Designing a minibinder against tomato DCL protein

The binding site on the chloroplastic protein DCL of Solanum lycopersicum poses a mixed chemical problem. A binder must cover aliphatic and aromatic side chains while accommodating acidic residues, basic residues and a largely polar loop. All structures and binding outcomes described here were computed, and none was measured.

Target sequence: GSEGGGIRSDNAELLRKPVISTELETTSESEELVKEESDDEVGKKSGDGEGWVDWEDQILEDTVPLVGFVRMILHSGKYAIGDRLSPDHQRTILQRLLPYHPECDKKIGPGVDYITVGYHPDFENSRCLFIVRKDGETVDFSYWKCIKGLIRKNYPLYADSFILRHFRKRRRND

Starting binder, 93 residues: MAKLSKEEKRRLEREQRRERLREAFRGSAKEQKAQRELKKAKTKEEAKEVIRKYANLSEEDVERWAKQIEKALDDDDAPINLMFDILLASREQ

Co-folded model of the target and the binder:
Amino acid sequence: GSEGGGIRSDNAELLRKPVISTELETTSESEELVKEESDDEVGKKSGDGEGWVDWEDQILEDTVPLVGFVRMILHSGKYAIGDRLSPDHQRTILQRLLPYHPECDKKIGPGVDYITVGYHPDFENSRCLFIVRKDGETVDFSYWKCIKGLIRKNYPLYADSFILRHFRKRRRND
Amino acid sequence: MAKLSKEEKRRLEREQRRERLREAFRGSAKEQKAQRELKKAKTKEEAKEVIRKYANLSEEDVERWAKQIEKALDDDDAPINLMFDILLASREQ
């Protein structure tokens, strides 16, 4: 192919490769995929639709590596509950992720001793990141809050729209 | 020879790249499908049916995960994609 050098269908950028989804993908998904595409692009692109698409792509390019990185740490099996992260992985979190948390200073407290993986205190079966502080206290932090903070800081004009589209929560219909 | 114009080829390539980025951001196509179905569930019992459809878990675990999904509706700090955690738990059985 003309772009054979740069294009590989098994693309290595999938470091947080969702291996766990392989078995489920073979179940019954093909028909729903087709329908989804038509729904998601309601495209009320009055005005500058291509401009918004460019910003969404840029936000995704800036955030996907971090999302994949954290998913690898939490879900690849590389770390067991309670394991200290490697020095390189801790450095990445402390330099590229945690600074964007809206409560970064409170999470760090008197200083970070190390970072570890644990179960979320309020969602007992979900893995999350913990800071072990120099005073021995431990505190969890949400990497998605870090990602939202990054988006808000670097893309202030588009952040609210992007967050609304990609972080939609299930709504209770009473 | 180009069967597509250069402009059409670039547009297609951007669309494919965007879909890969969305998948990496939100999860695989199967995970996204499961999450969309979960969003449509209006009751805990409907959520349990979605979990049963996509994950091979005991009824005790289905109940436990459904409670966490319900709790997440009221918590902005909750994990955004609990379906990912559910699928992981099913795989480890």

In the starting model, the binder's first helix laid Leu21 and Phe25 against target Leu60 and Val64, while its fourth and fifth helices gathered around target Phe123. Each variant mutated the binder and was compared with the reference, the best design up to that point.

Variant 1. Arg10→Lys changed a first-helix residue that had no lasting contact with the target. With this mutation, binding was expected to stay about level with the reference, which was retained. Lysine found no partner either, so exchanging one positive side chain for another probably mattered little.

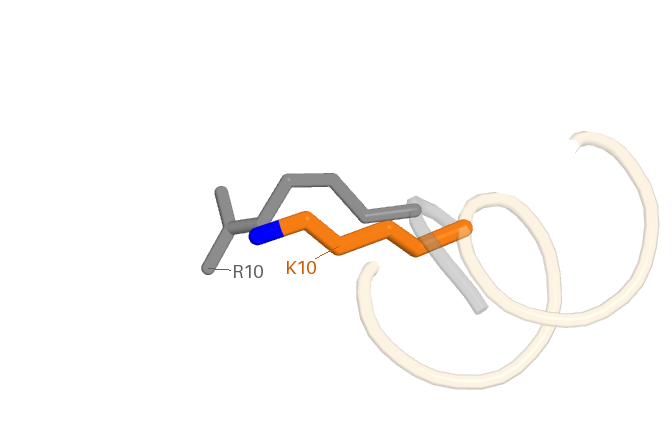
Arg10→Lys, with the old binder overlaid on the new pose, the old side chain gray and the new one orange; target residues, blue in close-ups, are too distant to appear here. Here and below, any dashes link polar atoms that lie close in one sampled model; the text follows the consensus of the predictions, so the two can differ.

Variant 2. Arg36→Ser shortened a second-helix residue that also lacked a stable contact. Relative to the reference, it did not appreciably alter the predicted association and was not kept. The pose shifted, but serine remained unengaged, suggesting that this position contributed little.

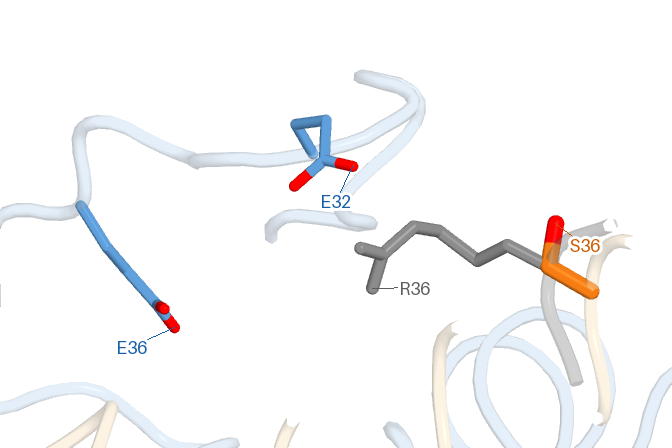
Arg36→Ser, with target Glu32 and Glu36.

Variant 3. Thr43→Glu + Arg64→Tyr + Asp77→Tyr + Leu87→Asp altered a loop and the last two helices. Asp77 had formed a salt bridge with target Lys145, Arg64 had grazed target Glu124 and Asn125, and the others had no regular partners. Predicted binding trailed that of the reference by far, and the set was dropped. No reliable pose emerged. Losing the salt bridge or charging a hydrophobic position may have hurt, but the effects could not be separated.

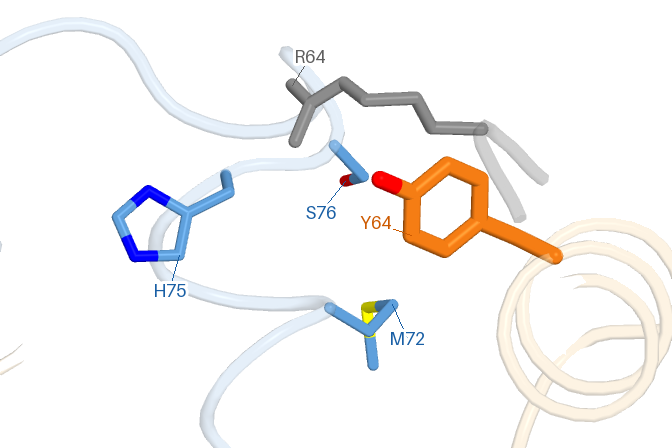
Arg64→Tyr, with the old binder overlaid on the new pose beside target Met72, His75 and Ser76.

Variant 4. Glu7→Lys + Arg10→Lys + Phe84→Trp + Leu88→Phe changed two unengaged first-helix residues and two fifth-helix residues that rested on target His75. The bottom line was greatly improved predicted binding, and this became the reference. Trp84 lay against target Arg71, His75 and Trp144, and Phe88 against target His75, Gly77 and Arg127, while neither lysine held a contact. Broad rings stack well on arginine and other rings, which plausibly helped, although this variant isolated no single mutation.

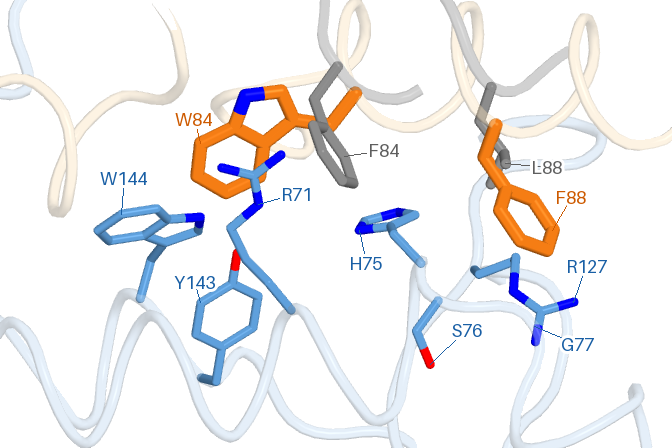
Phe84→Trp + Leu88→Phe, among target residues including Arg71, His75, Gly77, Arg127 and Trp144.

Variant 5. Ala66→Gly removed a fourth-helix methyl group that had no persistent target contact. Modelled binding was diminished, so alanine stayed. Glycine made no contact either, and the pose shifted. Local contacts did not explain the loss, though glycine's flexibility may have destabilized the helix.

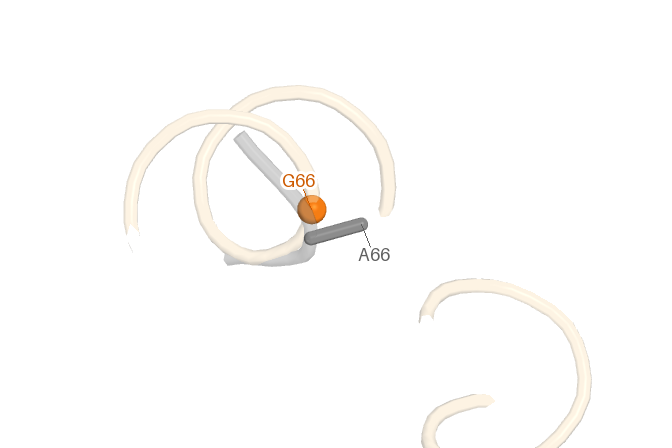
Ala66→Gly, with the old binder overlaid on the new pose and no target residue near enough to show.

Variant 6. Trp84→Tyr replaced the ring that touched target Arg71, His75 and Trp144. Binding was expected to decrease relative to the reference, and tryptophan was retained. Tyrosine reached only target Arg71, suggesting that a single ring with a hydroxyl could not cover as much of this patch.

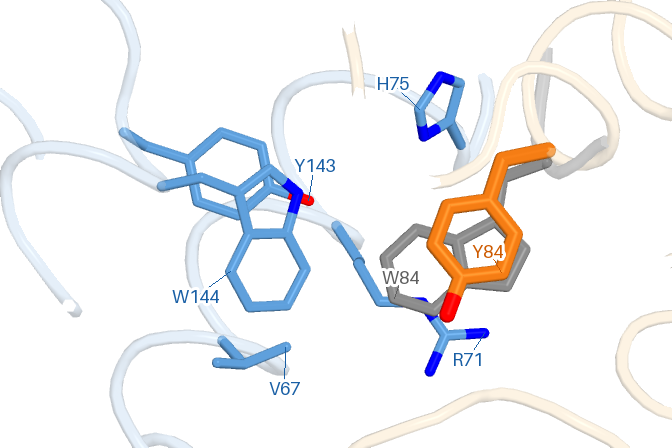
Trp84→Tyr, with target Val67, Arg71, His75, Tyr143 and Trp144.

Variant 7. Ala41→Glu + Arg64→Lys + Glu70→Asp + Phe88→Arg came next. The backbone of loop residue Ala41 had hydrogen-bonded to target Arg170, while fourth-helix Arg64 and Glu70 had brushed target Glu124 and Arg172, respectively. Phe88 had covered target His75, Gly77 and Arg127. The set greatly weakened the predicted association and was discarded. The binder could not be placed with confidence. Repulsion between the new Arg88 and target Arg127 was one possible cause among several.

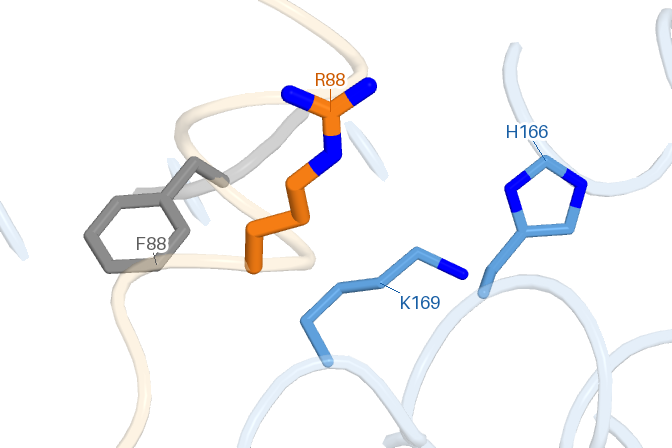
Phe88→Arg, with the old binder overlaid on the new pose near target His166 and Lys169.

Variant 8. Arg22→Gly + Leu38→Gln + Ile80→Tyr + Trp84→Phe spanned three helices. Arg22 had paired with target Glu56, Leu38 had skimmed target Arg170, Ile80 had met target Trp144 and Phe167, and Trp84 had occupied the patch around target Arg71. Computed binding fell far behind that of the reference, which stood. In a different pose, Gly22 and Gln38 were unengaged, Tyr80 met target Leu60, Thr63, Val64 and Phe162, and Phe84 joined the aromatic cluster around target Trp144. Binder Phe25 had originally covered those surfaces, so the combination probably disrupted the interface broadly.

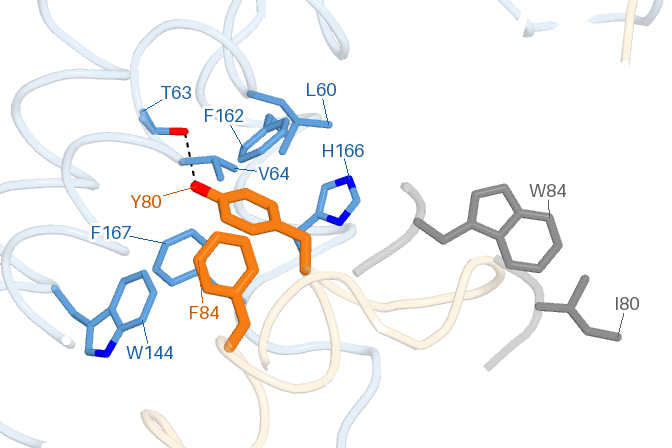
Ile80→Tyr + Trp84→Phe, with the old binder overlaid on the new pose among target residues including Leu60, Thr63, Trp144 and Phe162.

Variant 9. Trp65→His shrank a fourth-helix ring that leaned on target Asn125. The predicted result was much poorer binding, and the mutation was rejected. Histidine still touched that asparagine, but the pose shifted and binder Gln68 lost contacts with target Phe123 and Glu124. Tryptophan's bulk may have positioned this helix against the target loop.

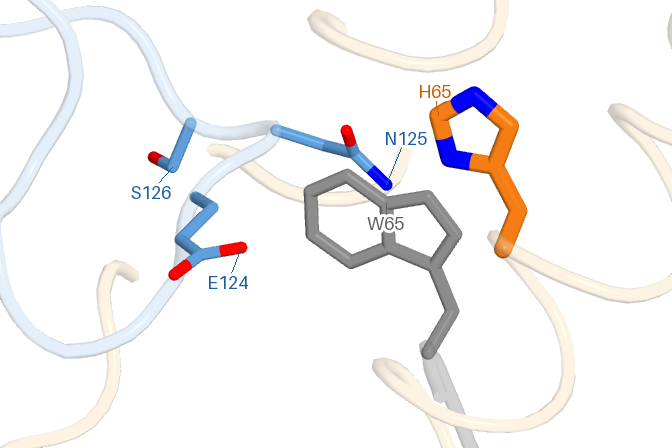
Trp65→His, with target Glu124, Asn125 and Ser126.

Variant 10. Arg18→Tyr + Trp65→Asn + Ala72→Phe + Asp85→Ser changed interface residues on three helices. Arg18 had formed salt bridges with target Asp54 and Asp57, Trp65 had touched target Asn125, and Ala72 target Phe123. Asp85 had hydrogen-bonded to target His75, Ser126 and the Arg127 backbone. Modelled binding was sharply diminished, and nothing was carried forward. Without a trustworthy pose, lost polar bonds, lost tryptophan bulk and crowding at target Phe123 all remained possible causes.

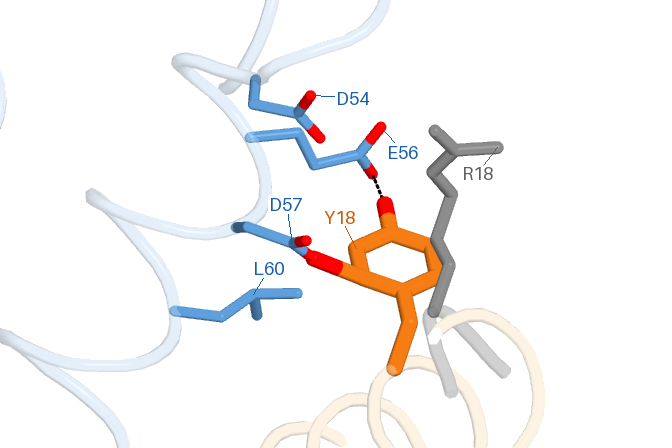
Arg18→Tyr, with target Asp54, Glu56, Asp57 and Leu60.

Variant 11. Trp84→Phe alone restored the starting residue where tryptophan touched target Arg71, His75 and Trp144. Binding was expected to decrease, so the reference stayed. Like tyrosine, phenylalanine kept only target Arg71. This reversal isolated a contribution from Trp84, probably owed to its larger ring surface.

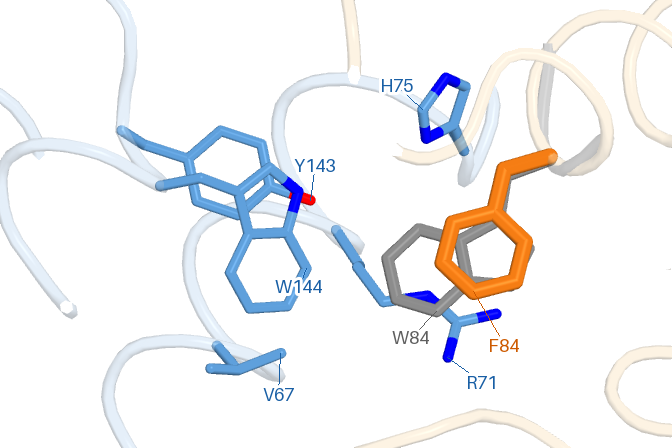
Trp84→Phe, with target Val67, Arg71, His75, Tyr143 and Trp144.

Variant 12. Arg26→Val replaced a first-helix residue that hydrogen-bonded to target His166. Relative to the reference, it left the predicted association essentially unchanged and was not adopted. Valine had no lasting contact. The hydrogen bond was apparently dispensable, perhaps because water could replace it.

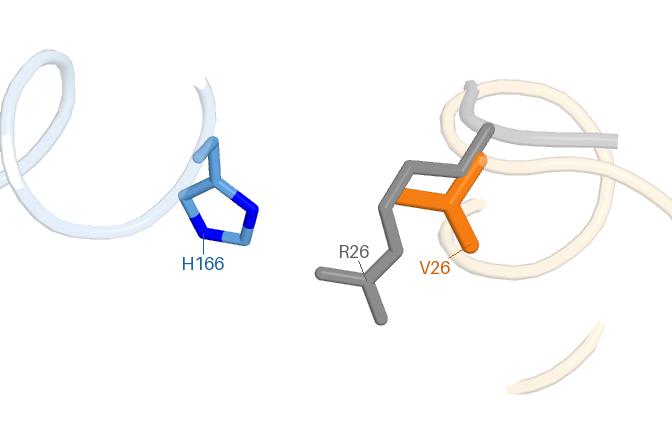
Arg26→Val, with target His166.

Variant 13. Pro79→Phe changed a residue early in the fifth helix that sat against target His120 and Phe123. Predicted binding surpassed that of the reference, and the mutation was kept. Phenylalanine itself held no stable contact, but in the shifted pose binder Asp76 met target Phe167, and binder Asp77 touched target Trp144 and paired with target Lys148. The benefit seemed indirect, possibly because the helix settled differently without proline.

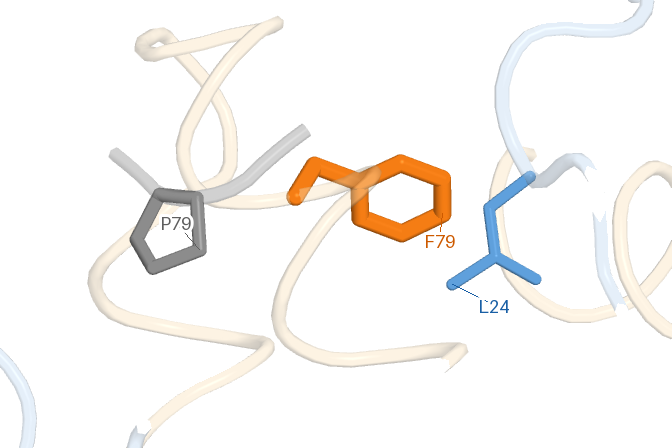
Pro79→Phe, with the old binder overlaid on the new pose near target Leu24.

Variant 14. Lys39→Phe replaced a second-helix residue that only grazed target Arg168 and Arg170. The bottom line was slightly improved predicted binding, making this the reference. Phenylalanine lay against target Arg168. An aromatic face probably suited this basic stretch better than another positive charge.

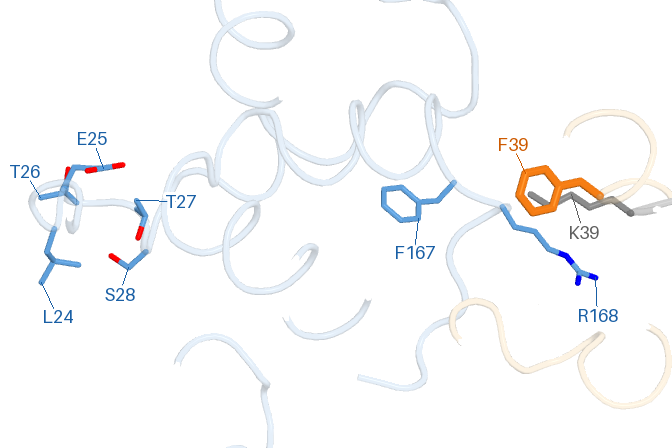
Lys39→Phe, with target Leu24 through Ser28, Phe167 and Arg168.

Variant 15. Ala78→Gln lengthened a fifth-helix residue that touched target Phe123. Modelled binding was roughly preserved, and the reference stood. Glutamine kept that contact, reached target His120 and hydrogen-bonded to target Ser126. However, binder Asp76 lost its salt bridge to target Arg168, which may have offset the gains.

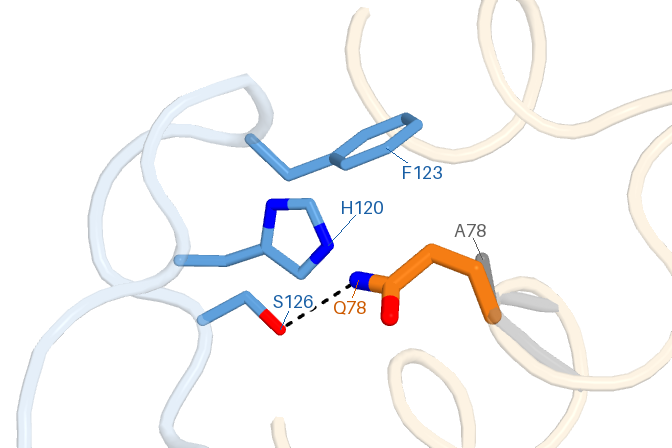
Ala78→Gln, with the old binder overlaid on the new pose beside target His120, Phe123 and Ser126.

The best design was variant 14, carrying Glu7→Lys + Arg10→Lys + Lys39→Phe + Pro79→Phe + Phe84→Trp + Leu88→Phe. It was predicted to bind far better than the start, with a confidently modelled interface.

Final sequence: MAKLSKKEKKRLEREQRRERLREAFRGSAKEQKAQRELFKAKTKEEAKEVIRKYANLSEEDVERWAKQIEKALDDDDAFINLMWDILFASREQ

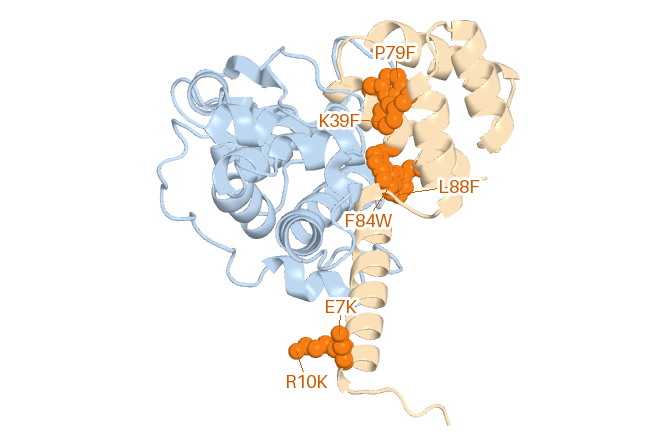
The final complex, with the target pale blue, the binder pale orange and side chains that differ from the start as orange spheres.

The predictions favor a binder with a hydrophobic center and matching charges around it. In the final model, binder Leu21, Phe25 and Ile80 covered the target surface formed by Leu60, Val64, Trp144 and Phe167. Binder Arg17, Arg18 and Arg22 paired with the target's acidic helix, binder Asp76 and Asp77 paired with its basic residues, and binder Asn81 and Asp85 hydrogen-bonded to target Ser126. None of these positions was tested alone.

Single mutations gave firmer support to tryptophan at binder position 65, beside target Asn125, and at 84, beside target Arg71. They also favored phenylalanine at 79 and, slightly, at 39, both of which ended up against target Arg168. Binder Phe88, on target His75, was supported only in combination. The predictions argue against smaller rings at 65 or 84 and against glycine at 66, and, less specifically, against combinations that strip away salt bridges and hydrophobic side chains together.